Student: What surface does this minibinder cover on its target, a transferase from Pseudomonadota?

The target is MHLGGVVIGEHVEIGAFNAIVRGTLSDTTIGNHVKTDNLVHIAHNCEIREGALIIACAEISGGVTVGKNAWVGPNASIIQKVQIGEGALVGIGAVVTKDVDAGSVYAGNPARLLRKI

The starting binder is SLLLQAFRTGDNSLAFAFDPETGRLYLFAKNPDPEMVKKGKRFVREVLKYAKENGIELSPEALAAMDEFLKTGKVSSDYYSAKSFKEFQEFLNQ

The two are predicted to dock like this:
Amino acid sequence: MHLGGVVIGEHVEIGAFNAIVRGTLSDTTIGNHVKTDNLVHIAHNCEIREGALIIACAEISGGVTVGKNAWVGPNASIIQKVQIGEGALVGIGAVVTKDVDAGSVYAGNPARLLRKI
Amino acid sequence: SLLLQAFRTGDNSLAFAFDPETGRLYLFAKNPDPEMVKKGKRFVREVLKYAKENGIELSPEALAAMDEFLKTGKVSSDYYSAKSFKEFQEFLNQ
């Protein structure tokens, strides 16, 4: 049994030079069917849920949850402990400073709700 | 922080994790196709470049595994290669 590792599900693709940080007391987790692009940073204790897509150069701070089938756009930055809801879309270059509701589109710096899907 | 690339986990898998703090490379391969192997060789070369540029001393086991993979496309090291993806994760989390 390990504490504070990285746990990766099945059918996962991780792009080149992704930096994935081990969790501290709990794991950093990447669910089944997750796909990341190149140069993604996933900080400690993140939970990347099944089917999420994380596009190139996204930076995901510690303790973030990326919901099932959510889409995190290229070069997006998400502050610590934010929850990205199921099926949500974080737009290109967004700076996310608060939780993103399921099925919503957020964009901009700071990111704001653009619409519901 | 682990530098990771996984072309697919599960069947027909090729995955690598490099730990710059220890200089260790962890490898897993299960029936990778030639395109995965080609991309994997590119990753290994980039890890070598990264280590040299940042003054990271690679472990003898990592160097041997990298050399074998670059020459043959095969993962054969007993120390950092895994027979299953579960075993690969156990190596990562030691």

Tutor: It covers strands and loops near the target's N-terminus, pairing its first strand with the target's backbone while two helices add contacts. All structures and outcomes here are computed rather than measured. Each variant carries swaps in the binder and is compared with the reference, the best design so far.

Student: True or false: Q5->W/A6->M/K39->L changes predicted binding very little.

Tutor: False; predicted binding deteriorates. In the first strand, Q5 lies against target G15 and A16, and A6 against target I14; K39 has no steady contact. The variant cannot be placed reliably, perhaps because bulkier side chains crowd the strand pairing.

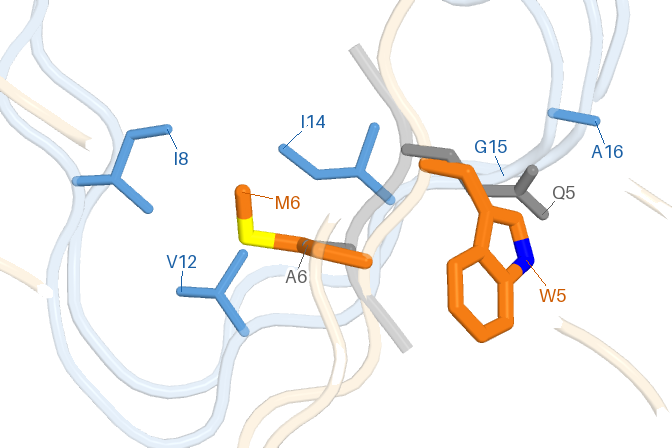
Q5->W/A6->M near target I14, G15 and A16, with old side chains gray, new ones orange and target residues blue. Each close-up shows one of several predicted models, with close polar atoms joined by dashes; some don't hold up in repeat predictions, and the text doesn't count them.

Student: True or false: Q89->M/L92->M is predicted to bind less tightly than the reference.

Tutor: False; it is predicted to bind far more tightly and becomes the reference. In the third helix, position 89 trades a hydrogen bond to target I8's backbone for packing against target V7 and I8. M92 keeps the backbone hydrogen bond to target R22 and adds packing against target V6 and I8. Flexible, nonpolar methionines plausibly suit this hydrophobic patch.

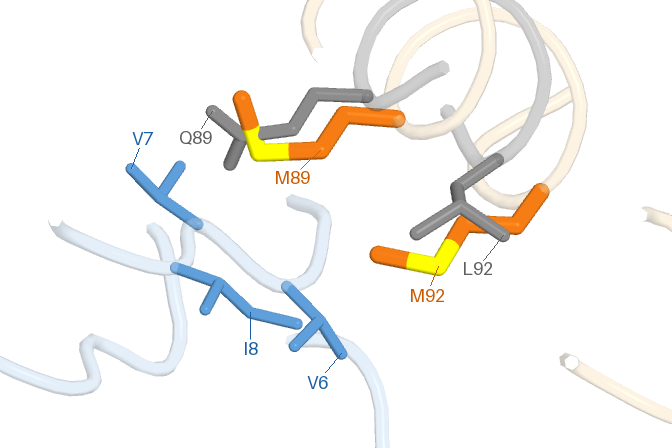
Q89->M/L92->M beside target V6, V7 and I8.

Student: How would L2->V/Y50->W change the interaction?

Tutor: It is predicted to weaken greatly. V2 keeps the first strand's backbone bond to target I20 but loses leucine's contact with target R22, probably through shorter reach. In the first helix, W50 loses tyrosine's contact with target F17.

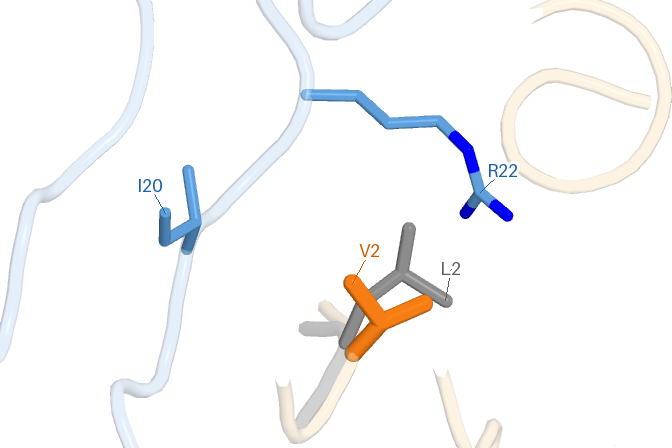
L2->V beside target I20 and R22.

Student: Does L4->M/R8->I/E46->D leave binding about the same?

Tutor: No, modelled binding deteriorates sharply. In the reference, L4 touches target I20, R8 hydrogen-bonds to the target backbone around G9, and E46 meets target F17. The variant has no dependable pose, so contacts cannot identify the cause.

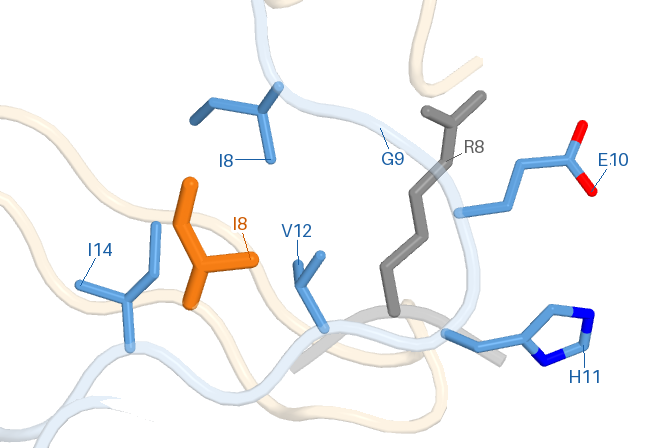
R8->I overlaid on the earlier pose, near target G9 through V12.

Student: Is S1->K/F7->K/R8->I expected to bind less tightly?

Tutor: No, it is expected to bind more tightly, and all three swaps carry forward. At the binder's tip, K1 settles against target A19, which serine only grazes. K7 touches target E13 as phenylalanine does, and its positive charge may suit that acid. Binder I8 gives up several of arginine's contacts but retains backbone pairing with target H11 and V12.

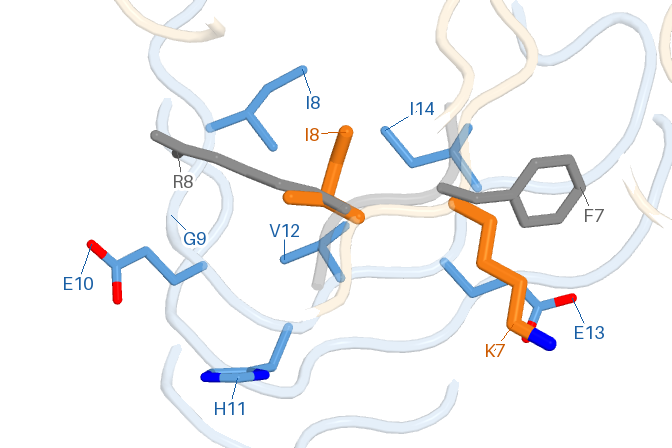
F7->K/R8->I near target H11, V12 and E13.

Student: What would K1->I/Q5->I/F85->I do to the interaction?

Tutor: It would weaken it, by prediction. Position 1 shifts from target A19 to V21, and position 5 loses target G15. In the third helix, both position 85 and M92 lose contact with target I8, suggesting poorer coverage of the hydrophobic patch.

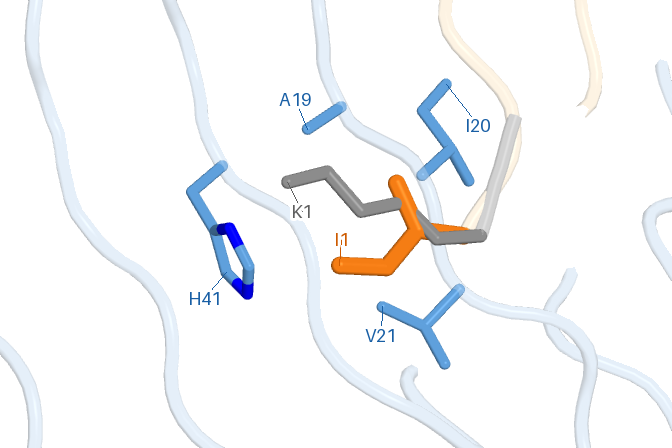
K1->I near target A19, I20 and V21.

Student: True or false: K7->Y/I8->V/M89->Q hardly alters predicted binding.

Tutor: False; it falls steeply in the prediction. The two strand positions keep their contacts. Q89 hydrogen-bonds to target I8's backbone but loses target V7, which suggests that a polar bond is a poor substitute for methionine's packing.

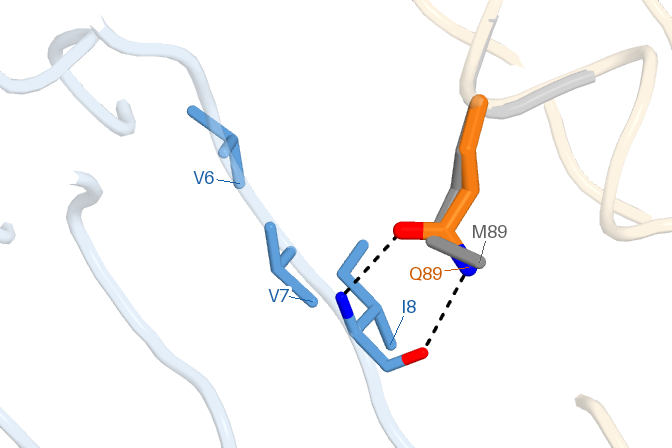
M89->Q beside target V6, V7 and I8.

Student: Does E46->D/F85->L bind less tightly in the model?

Tutor: No, modelled binding is tighter, and this becomes the reference. D46 still meets target F17, while L85 only brushes target I8, where phenylalanine packs. These contacts do not explain the gain. With R8->I and E46->D both now accepted, L4->M becomes the likeliest cause of their earlier joint setback, although the background differs.

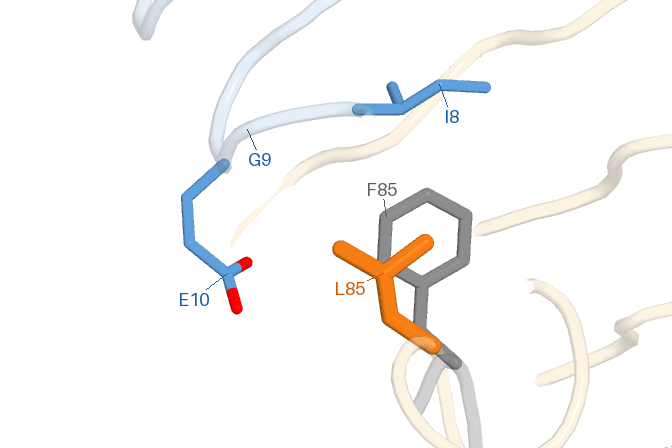
F85->L near target I8, G9 and E10.

Student: How would I8->R/L27->V/M89->Q affect the interaction?

Tutor: It is expected to weaken severely, and no reliable pose emerges. L27, in the third strand, has no steady target contact, and arginine at binder position 8 supports backbone pairing in earlier designs. Removing M89 from target V7 and I8 may contribute.

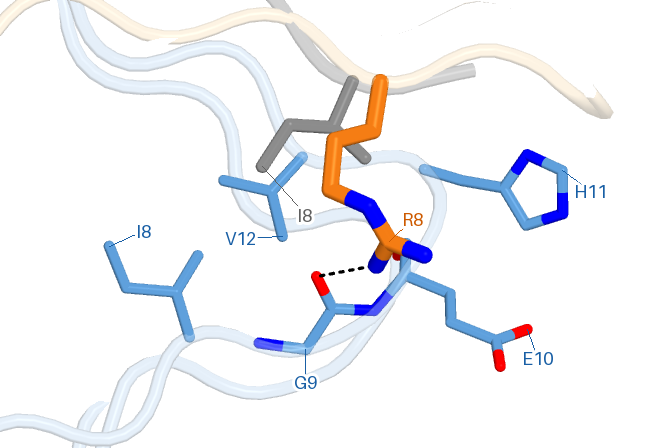
I8->R near target G9 through V12.

Student: Is binding largely unchanged by V47->T/M92->E?

Tutor: No, predicted binding is much poorer, with no trustworthy pose. V47, in the first helix, only skims target F17, whereas M92 covers target V6 and I8. Burying a charged glutamate there would probably be costly.

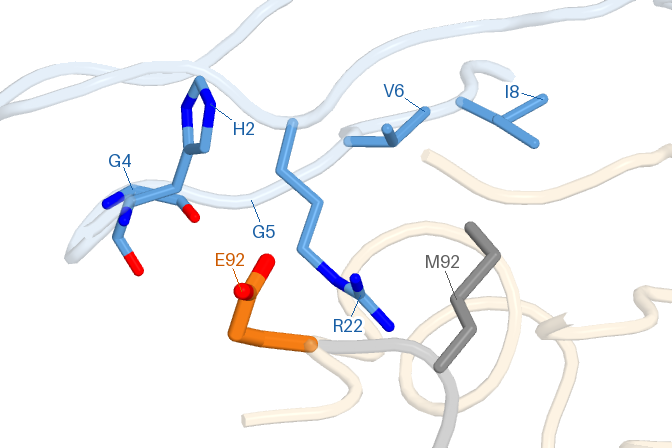
M92->E overlaid on the earlier pose, near target V6, I8 and R22.

Student: True or false: K1->S/M89->Q/M92->L has lower predicted affinity.

Tutor: True, predicted affinity is far lower. S1 only grazes target A19, and L92 loses the packing against target V6 and I8. Q89 still touches target V7 here, so losing that contact cannot be the whole story for glutamine; its polarity may matter more.

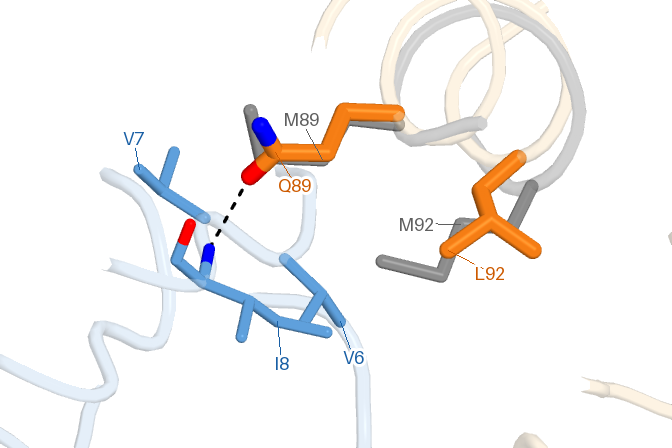
M89->Q/M92->L beside target V6, V7 and I8.

Student: What happens to the interaction with L85->M/F88->A?

Tutor: It weakens greatly in the prediction, leaving the pose uncertain. Both original residues sit in the third helix and hardly reach target I8. Removing the large ring might undermine that helix's support, but the contacts cannot show this.

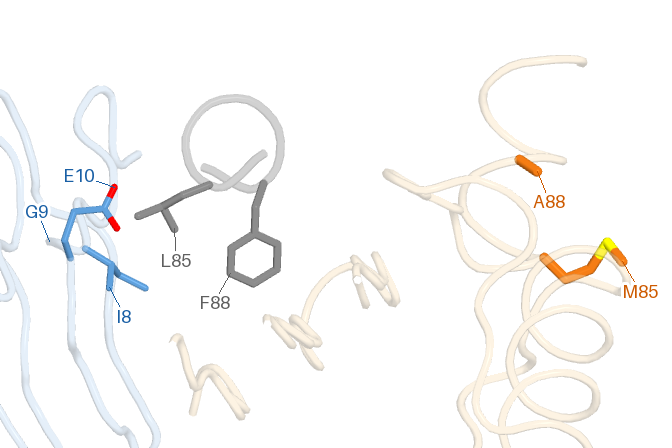
L85->M/F88->A overlaid on the earlier pose, near target I8, G9 and E10.

Student: True or false: D19->E/N93->I makes little difference.

Tutor: False; computed binding deteriorates badly. E19 preserves the second strand's salt bridge with target R22. In the third helix, I93 touches target V7, giving up asparagine's packing against target G5 and V6 and its hydrogen bond to the V6 backbone. Isoleucine's side chain cannot form that bond, which may explain part of the loss.

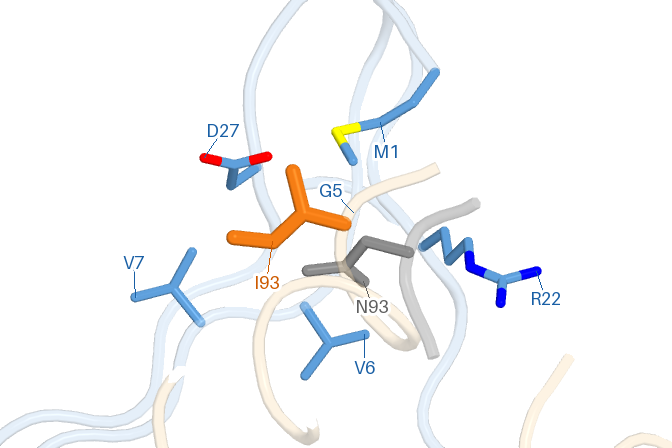
N93->I near target G5, V6 and V7.

Student: Is L2->I/L85->M predicted to bind more loosely?

Tutor: Yes, far more loosely, with no credible pose predicted. L2 pairs with target I20 and rests against target R22, while L85 makes little contact. Isoleucine, like valine earlier, branches near the backbone and may fit position 2 poorly. However, L85->M also appears in two large losses.

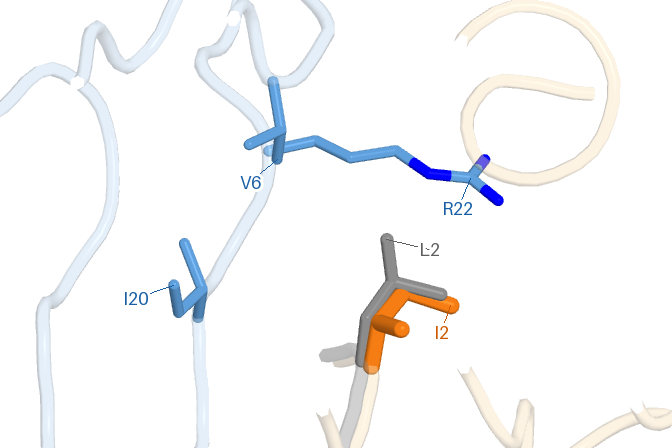
L2->I near target V6, I20 and R22.

Student: How would L4->F/F43->I alter the interaction?

Tutor: The model has it weakening sharply. F4 reaches additional target residues, V6 and I8, but loses its backbone bond to target F17. Binder positions 3, 43 and 50 also lose their packing against that residue. The extra hydrophobic contact apparently cannot offset uncovering the target's ring.

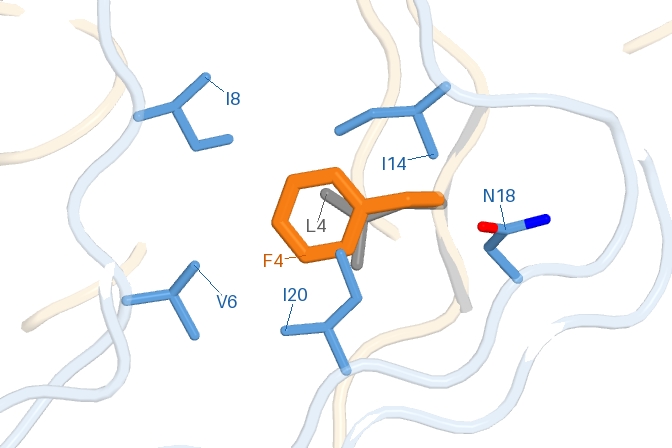
L4->F among target V6, I8, I14 and I20.

Student: Does binding stay roughly level with I8->F/N93->L?

Tutor: No, predicted binding drops heavily, and the pose is unresolved. Binder I8 pairs with target H11 and V12 through its backbone, so the ring's effect is unclear. Leucine at 93, like isoleucine, lacks the amide that bonds to target V6, a possible shared cause.

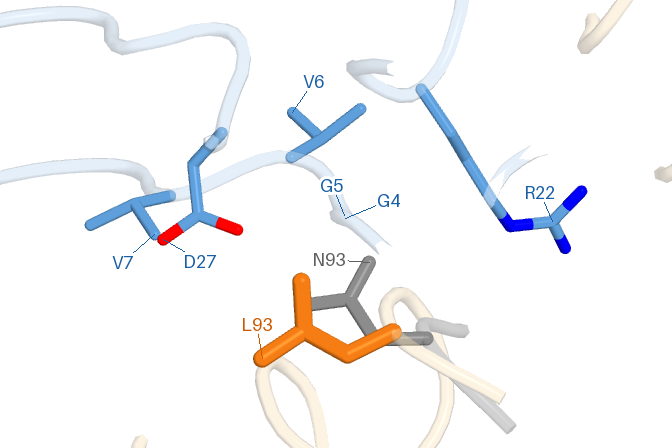
N93->L overlaid on the earlier pose, near target G5, V6 and V7.

Student: True or false: L4->R/I8->T is expected to bind less tightly.

Tutor: True; expected binding is much weaker, and the binder cannot be placed with confidence. Arginine would bring charge to where L4 nestles against target I14 and I20, probably an unfavorable exchange. Threonine could in principle keep the backbone bonds to target H11 and V12.

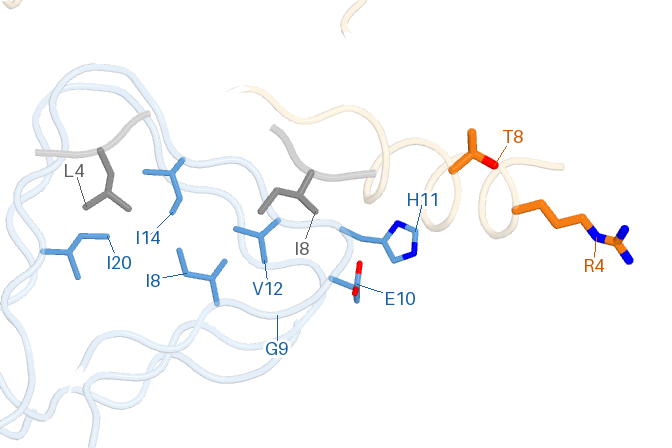
L4->R/I8->T overlaid on the earlier pose, near target H11, V12, I14 and I20.

Student: Which design comes out best overall?

Tutor: The one carrying S1->K/F7->K/R8->I/E46->D/F85->L/Q89->M/L92->M. It is predicted to bind far better than the start, with a confidently modelled interface.

Its sequence is KLLLQAKITGDNSLAFAFDPETGRLYLFAKNPDPEMVKKGKRFVRDVLKYAKENGIELSPEALAAMDEFLKTGKVSSDYYSAKSLKEFMEFMNQ

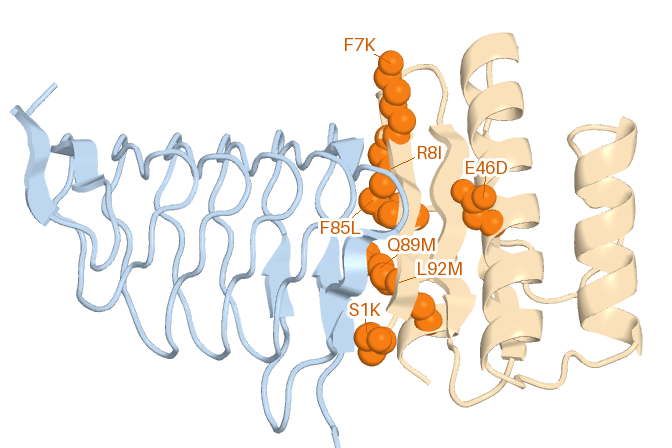
The final complex, with the target pale blue, the binder pale orange and side chains that differ from the start as orange spheres.

Student: What does this target want from a binder?

Tutor: The predictions favor a first strand that pairs with the target backbone between H11 and I20, with leucines at binder positions 2 and 4, a small residue at 6, and lysines at 1 and 7. They favor binder F43, D46 and Y50 around target F17, and retain binder D19 opposite target R22. In the third helix, they favor methionines at 89 and 92 over target V6, V7 and I8, with binder N93 hydrogen-bonding alongside.

They disfavor bulk at binder positions 5 and 6, charge at 4 or 92, glutamine at 89, nonpolar replacements at 93, and uncovering target F17. Because the swaps always come in groups, each single-position preference remains an inference.